The target was a bacteriocin from Streptococcus.

Target sequence: MPSEKEILDALSKVYSEQVIQADDYFRQAIFELASQLEKEGMSSLLATKIDSLINQYILTHQFDAPKSIFDLSRLVKTKASHYKGTAISAIMLGSFLSGGPK

Starting minibinder, 93 residues: SIAEVIAKLYKELENPTLEALAKMKEYLKEIAEEYSGNQKIQAVYTASIALIEKLERQLKAGAPSVSPENKDRLTFAVELMEAVVAEHDAANN

In silico complex, binder last:
Amino acid sequence: MPSEKEILDALSKVYSEQVIQADDYFRQAIFELASQLEKEGMSSLLATKIDSLINQYILTHQFDAPKSIFDLSRLVKTKASHYKGTAISAIMLGSFLSGGPK
Amino acid sequence: SIAEVIAKLYKELENPTLEALAKMKEYLKEIAEEYSGNQKIQAVYTASIALIEKLERQLKAGAPSVSPENKDRLTFAVELMEAVVAEHDAANN
């Protein structure tokens, strides 16, 4: 399993990307998740939040993302919050992308 | 079966020509239709089609091949679709 430090280092690398720095929403969201990780340590809930944010970024950019985003995704999926939080993640993603049912 | 459709997606990734990309769109559509009520699967489908259509335009404009970077993006798209399908199936059967 990836360590808390490995995930924090991967979050920091994503944070430093110019395309992320230019995106106020994702820049702030990454910063808040890294801060929460430092304060509280890793949890299934935090892993789910990171996974959801990364999937949101990837899908809204149609997979046009820096390598560091994909690297972070792989680390988090290896840690694997189990998908009992899937309904929450799907609702958030659906609201962002589709705006409605179906 | 959907497992066979996903296997076909992985096969087309080996050499993502214009023909392969067109087949991948057909296979992704089959999955999206089977899982029409799952919003996460539909979102992955829509984003994957947009990626594929961008790559088709690049090849038609004269790009010699799909770049290694874009091949990695295609691979990630198929892996994500496989993951969200597996998630759906686990939750519903």
């Amino acid at each position: 399993m990836p360590s808390e430090k490995e995930i924090l280092d991967a979050l920091s690398k994503v944070y430093s990307e110019q395309v992320i720095q230019a995106d106020d929403y994702f820049r702030q969201a990454i910063f808040e998740l890294a801060s929460q990780l430092e304060k509280e340590g890793m949890s299934s809930l935090l892993a789910t939040k990171i996974d959801s944010l990364i999937n949101q970024y990837i899908l809204t950019h149609q997979f046009d993302a820096p390598k560091s985003i994909f690297d972070l995704s792989r680390l988090v999926k290896t840690k694997a919050s189990h998908y009992k939080g899937t309904a929450i993640s799907a609702i958030m993603l659906g609201s962002f992308l589709s705006g409605g049912p179906k | 079966s959907i497992a066979e459709v996903i296997a076909k997606l992985y096969k087309e990734l080996e050499n993502p020509t214009l023909e392969a990309l067109a087949k991948m769109k057909e296979y992704l559509k089959e999955i999206a239709e089977e899982y029409s009520g799952n919003q996460k699967i539909q979102a992955v489908y829509t984003a994957s089609i947009a990626l594929i259509e961008k790559l088709e335009r690049q090849l038609k404009a004269g790009a010699p091949s799909v770049s290694p970077e874009n091949k990695d993006r295609l691979t990630f798209a198929v892996e994500l679709m496989e993951a969200v399908v597996a998630e759906h199936d686990a939750a519903n059967n």

All structures and binding outcomes here are computed predictions, with no experiments behind them.

## Trial 1: R73L/F76V

The R73L/F76V replacements, both in the binder's helix 4, sharply reduced predicted binding relative to the starting design. Arg73 had formed a salt bridge with target Asp64, hydrogen-bonded to the backbone of target Phe63, and rested against Phe63 and Phe70. Binder Phe76 had nestled among target Ile58, Phe63, Phe70 and Ser73.

With the smaller side chains, the binder could not be placed reliably. Losing both a charge and an aromatic ring probably removed too much, though neither replacement could be blamed alone.

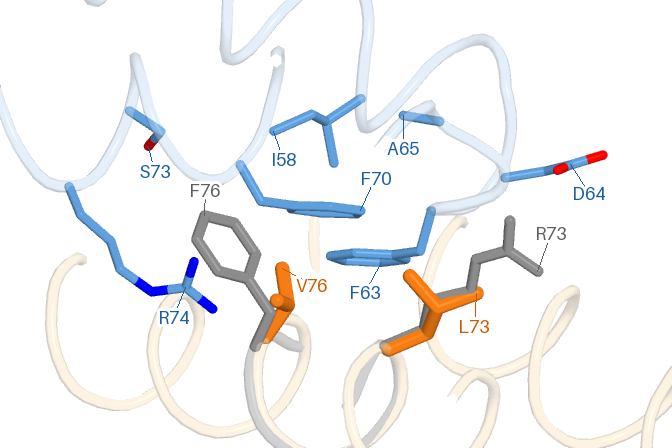
R73L/F76V laid onto the earlier pose near target Ile58, Phe63, Asp64 and Phe70, with old side chains gray, new ones orange and target residues blue. Each close-up shows one of several predicted models, with close polar atoms joined by dashes; only those that persist from model to model count as bonds in the text.

## Trial 2: L51F

In the L51F variant, predicted recognition of the target improved over the starting design. Both leucine and phenylalanine at this helix 3 position lay against target Phe63, so the gain may have come from pairing two aromatic rings. The binder also shifted: its Arg73 lost the salt bridge to target Asp64, and its Arg73 and Leu80 stopped packing against target Phe63. Despite those losses, L51F became the current lead.

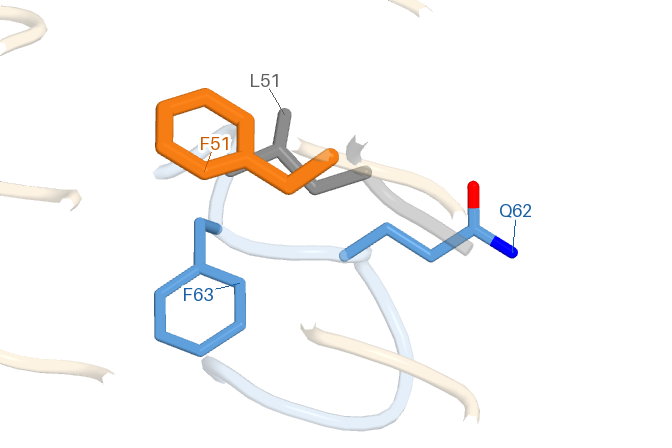
L51F beside target Gln62 and Phe63.

## Trial 3: A77F

The predicted effect of A77F, in helix 4, was strongly unfavorable for binding compared with the current lead. Binder Ala77 had sat directly against target Phe63, and the variant had no dependable binding pose. A space that suited a methyl group probably could not hold a whole ring.

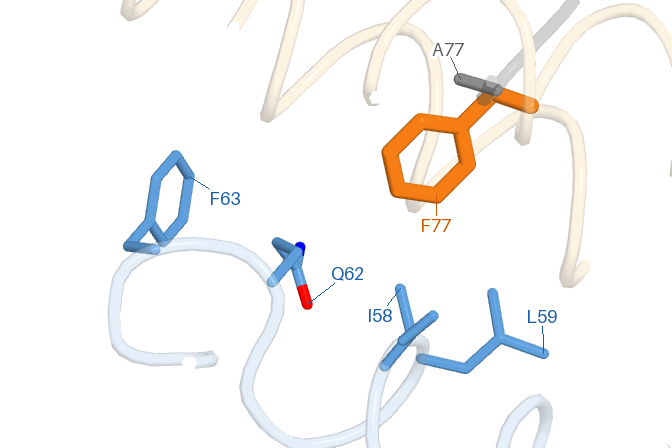
A77F with target Ile58, Leu59, Gln62 and Phe63.

## Trial 4: F51V/E87L

After F51V/E87L, the binder showed a large loss in predicted affinity relative to the current lead. Its Phe51 had contacted target Phe63, while its Glu87, late in helix 4, had contacted target Ala90. No convincing complex emerged for the variant. Valine may have been too short to stand in for the ring, but the two replacements' effects could not be separated.

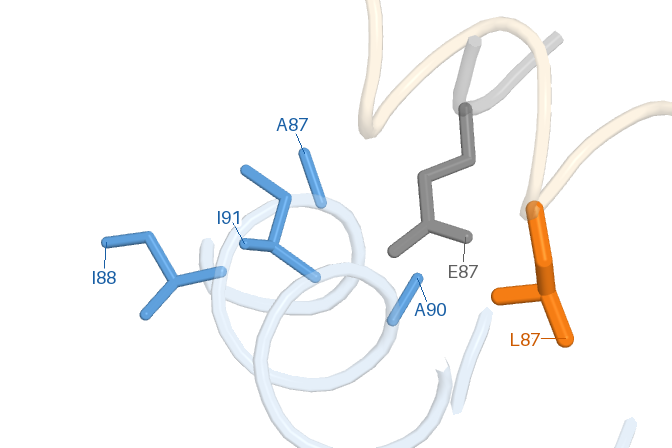
E87L near target Ala87, Ile88, Ala90 and Ile91.

## Trial 5: F51R

Under F51R, modelled binding was worse than in the current lead. Arginine traded the packing against target Phe63 for a hydrogen bond to the backbone of target Gln62. Elsewhere, binder Arg73 recovered its contact with target Phe63 and its salt bridge with Asp64, and binder Phe76 reached target Arg74. These additions apparently counted for less than a hydrophobic partner for Phe63, and the binder kept Phe51.

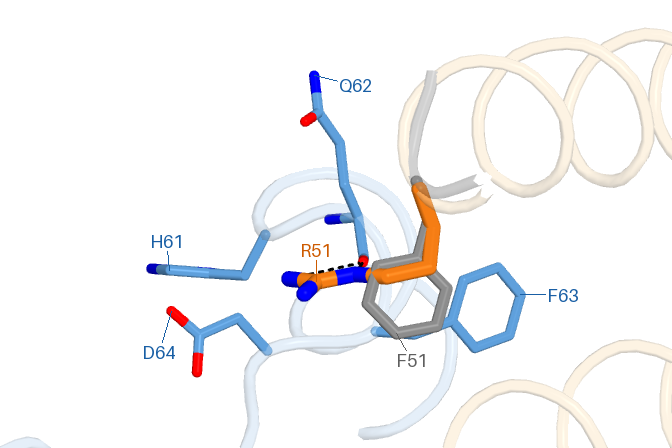
F51R near target His61, Gln62, Phe63 and Asp64, with the old binder laid onto the new pose.

## Trial 6: L80H

L80H, in helix 4, reduced predicted binding relative to the current lead. Leucine had leaned on target Leu59, and histidine kept that contact and added target Asn55 as the binder moved. Reaching another residue did not help, perhaps because a polar ring was a poorer neighbor for Leu59.

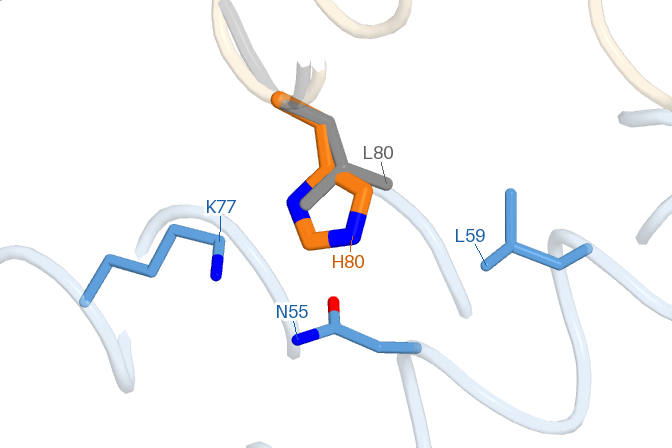
L80H near target Asn55, Leu59 and Lys77, with the old binder laid onto the new pose.

## Trial 7: A47F/F51M

In the A47F/F51M variant, predicted recognition was far poorer than in the current lead. On binder helix 3, Ala47 had fitted against target Leu59 and Phe63, with binder Phe51 also meeting Phe63. Afterward, the binder's placement was uncertain. Crowding at position 47, loss of the ring at 51, or both could have been responsible.

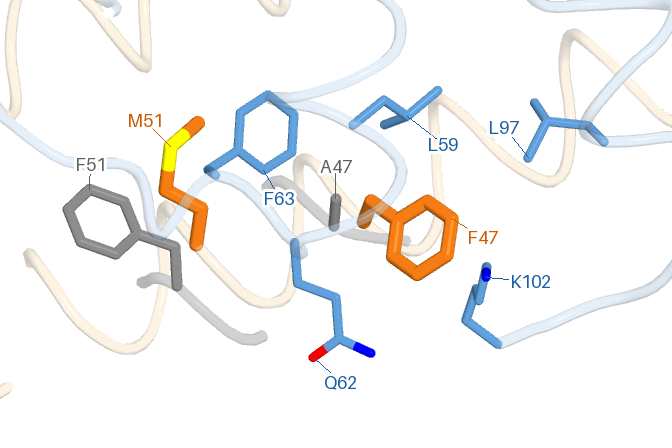
A47F/F51M with target Leu59, Gln62, Phe63, Leu97 and Lys102.

## Trial 8: K40R

The computed effect of K40R, in helix 3, was roughly neutral for binding. Binder Lys40 had hydrogen-bonded to the backbone of target Ala90 and touched target Leu93 and Gly94, whereas arginine made no lasting contact. Giving up those interactions at so little cost suggested they were peripheral. The current lead stayed unchanged.

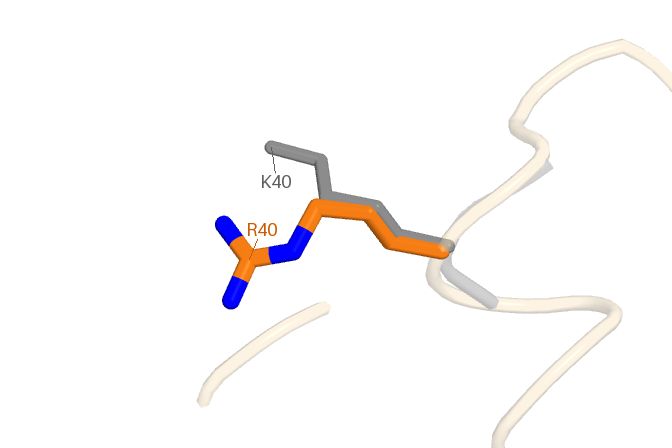
K40R with the old binder laid onto the new pose and no target residue close enough to draw.

## Trial 9: K40R/D72E

After K40R/D72E, expected affinity was about level with the current lead. This time binder Arg40 retained lysine's contact with target Leu93, though not the others. At position 72 in helix 4, aspartate and the longer glutamate both only grazed target Arg74, so the extra reach brought no salt bridge. Neither replacement was kept.

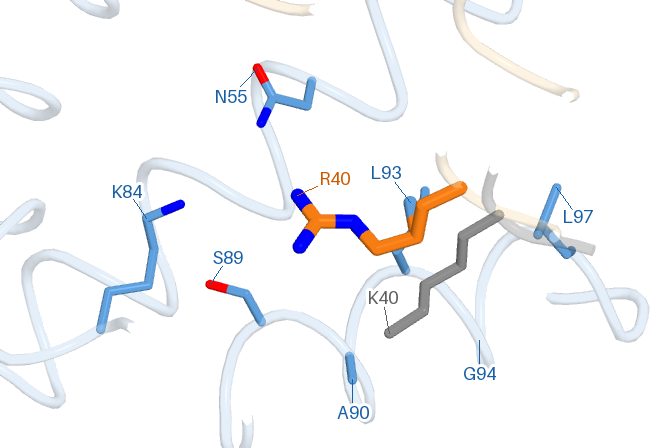
K40R with nearby target residues including Ala90, Leu93, Gly94 and Leu97.

## Trial 10: L80W

Under L80W, predicted binding was better than in the current lead. Where leucine had met only target Leu59, tryptophan spread across Asn55, Ile58, Leu59 and Phe63. The pose adjusted, restoring the salt bridge from binder Arg73 to target Asp64 and bringing binder Phe76 against target Arg74.

The broad, mostly nonpolar indole probably covered this patch in a way the smaller, more polar histidine could not. The current lead now carried L51F/L80W.

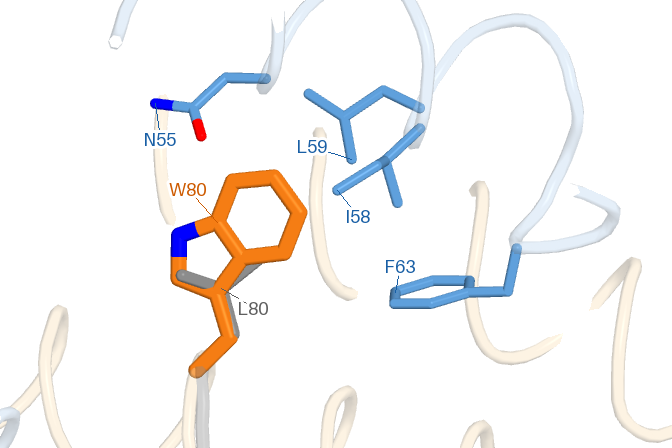
L80W with target Asn55, Ile58, Leu59 and Phe63, the old binder laid onto the new pose.

## Trial 11: A47T/A86S

A47T/A86S weakened modelled binding relative to the current lead. Binder Thr47 kept alanine's contacts with target Leu59 and Phe63 and added Gln62 in a shifted pose. Position 86, in helix 4, went from brushing target Ile91 to brushing target Ala87. A branched, polar threonine may have fitted poorly against the hydrophobic pair, although it was not tested alone.

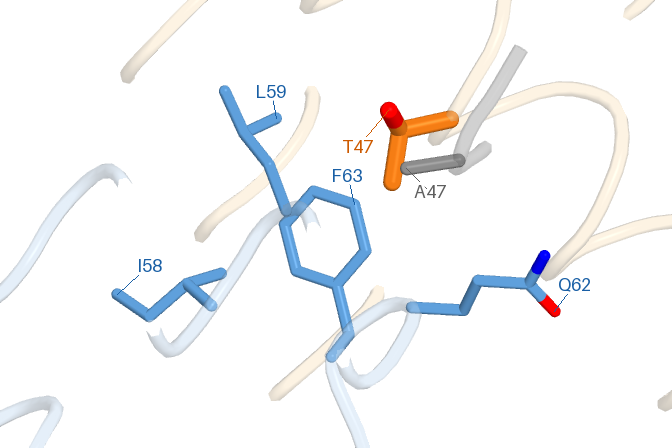
A47T beside target Ile58, Leu59, Gln62 and Phe63.

## Trial 12: E87L

In the E87L variant, predicted recognition was poorer than in the current lead. Glutamate had lightly touched target Lys84 and Ile88, while leucine settled against target Gly94. The binder moved, its Lys40 meeting target Leu97 and its Arg73 losing the salt bridge to target Asp64. New contacts at the edge may have drawn the binder away from a better central fit.

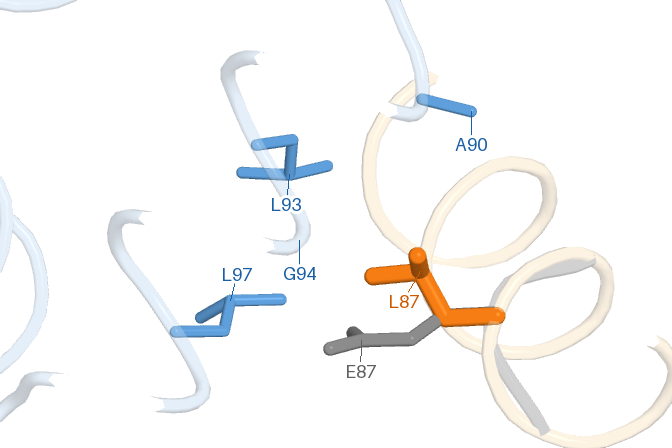
E87L near target Ala90, Leu93, Gly94 and Leu97, with the old binder laid onto the new pose.

## Trial 13: S48V/A77W

The predicted effect of S48V/A77W was highly unfavorable for binding compared with the current lead. Binder Ser48, in helix 3, had only skimmed target Phe63, while binder Ala77 had sat against it. The variant found no reliable pose. Its resemblance to A77F pointed to crowding at position 77, though the valine could also have contributed.

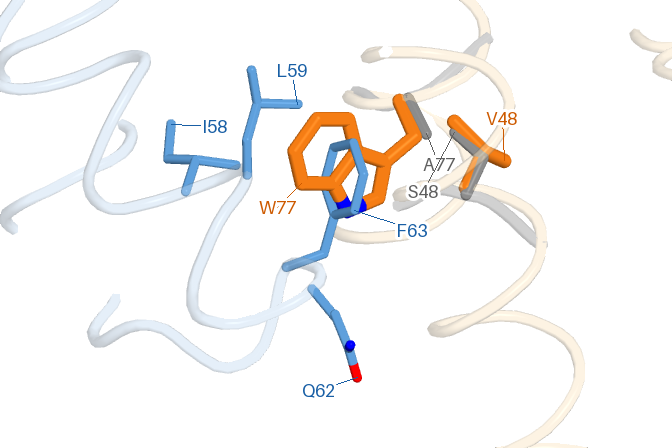
S48V/A77W laid onto the earlier pose, with target Ile58, Leu59, Gln62 and Phe63.

## Trial 14: S48Y

After S48Y, the binder lost predicted affinity relative to the current lead. For all its size, tyrosine made only glancing contact with target Phe63, as serine had. Binder Asp72 gained a salt bridge with target Arg74, but binder Arg73 lost both its hydrogen bond to the backbone of target Phe63 and its salt bridge with Asp64. That exchange plausibly explained the decline.

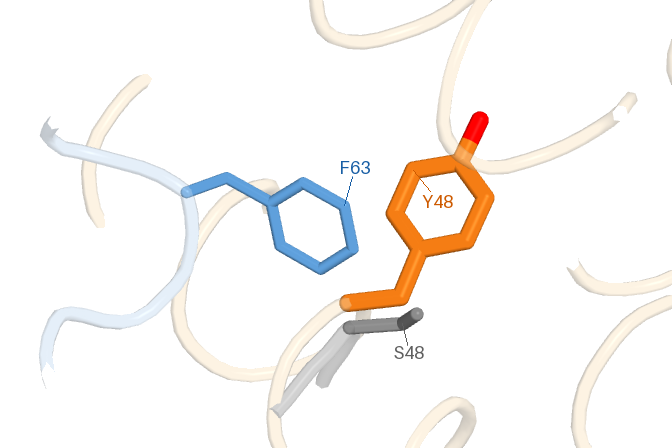
S48Y beside target Phe63.

## Trial 15: M24L/V84L

Under M24L/V84L, computed binding was better, and both replacements joined the current lead. Neither position 24 in helix 2 nor position 84 in helix 4 consistently touched the target before or after, so the contacts did not explain the gain. Leucine might have improved the binder's internal packing or helix stability, but neither replacement could be credited separately.

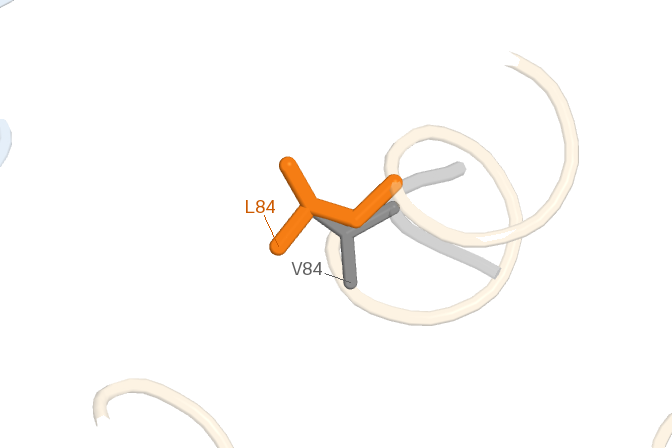
V84L, with no target residue near enough to draw.

## Trial 16: W80Q

W80Q greatly reduced predicted binding relative to the current lead. Tryptophan had covered target Asn55, Ile58, Leu59, Phe63 and Lys77, whereas glutamine scarcely reached Asn55 and Leu93. As the pose changed, binder Val44 met target Leu59 and binder Arg73 lost its salt bridge with target Asp64. The result again suggested that position 80 benefited from a large nonpolar surface, and tryptophan stayed.

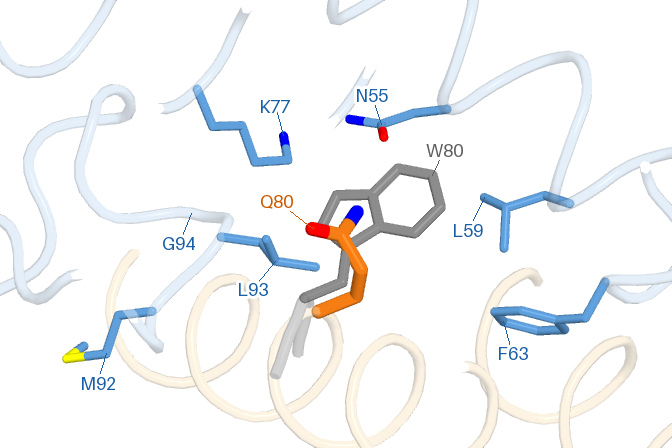
W80Q with target residues including Asn55, Leu59, Phe63, Lys77 and Leu93.

## The final design

The best design carried M24L/L51F/L80W/V84L, and its predicted binding was far better than the starting design's, with a confidently modelled interface.

Final sequence: SIAEVIAKLYKELENPTLEALAKLKEYLKEIAEEYSGNQKIQAVYTASIAFIEKLERQLKAGAPSVSPENKDRLTFAVEWMEALVAEHDAANN

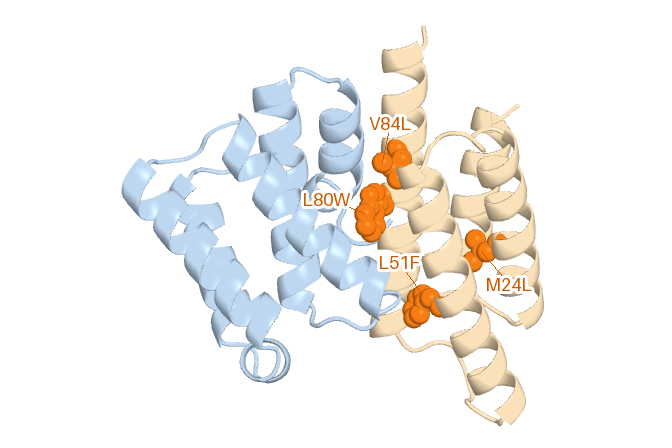
The whole final complex, with the target pale blue, the binder pale orange and the M24L/L51F/L80W/V84L side chains as orange spheres.

## What this target wants

The predictions favored a binder whose helices 3 and 4 surrounded target Phe63 and covered neighboring Ile58 and Leu59. Large aromatics did best at two binder positions, phenylalanine at 51 and tryptophan at 80, and the more polar alternatives tried at each fared worse. Binder Phe76 extended that hydrophobic contact to target Phe70 and Phe96. Alongside these rings, the predictions favored alanine at binder positions 47 and 77, although only 77 was tested alone.

Polar contacts bordered this core. In the final model, binder Arg73 hydrogen-bonded to the backbone of target Phe63 and Ala65 and paired with Asp64, while binder Glu79, never varied, paired with target Arg74. The Asp64 salt bridge seemed useful but not decisive, since one improvement came despite its loss. The predictions also favored keeping binder Ser48 and Glu87 and, away from the interface, the leucine pair at 24 and 84.

The changes to avoid, by these predictions, were adding bulk where alanine already met the target, replacing the central aromatics with smaller or polar side chains, and gaining peripheral contacts at the expense of the fit around target Phe63.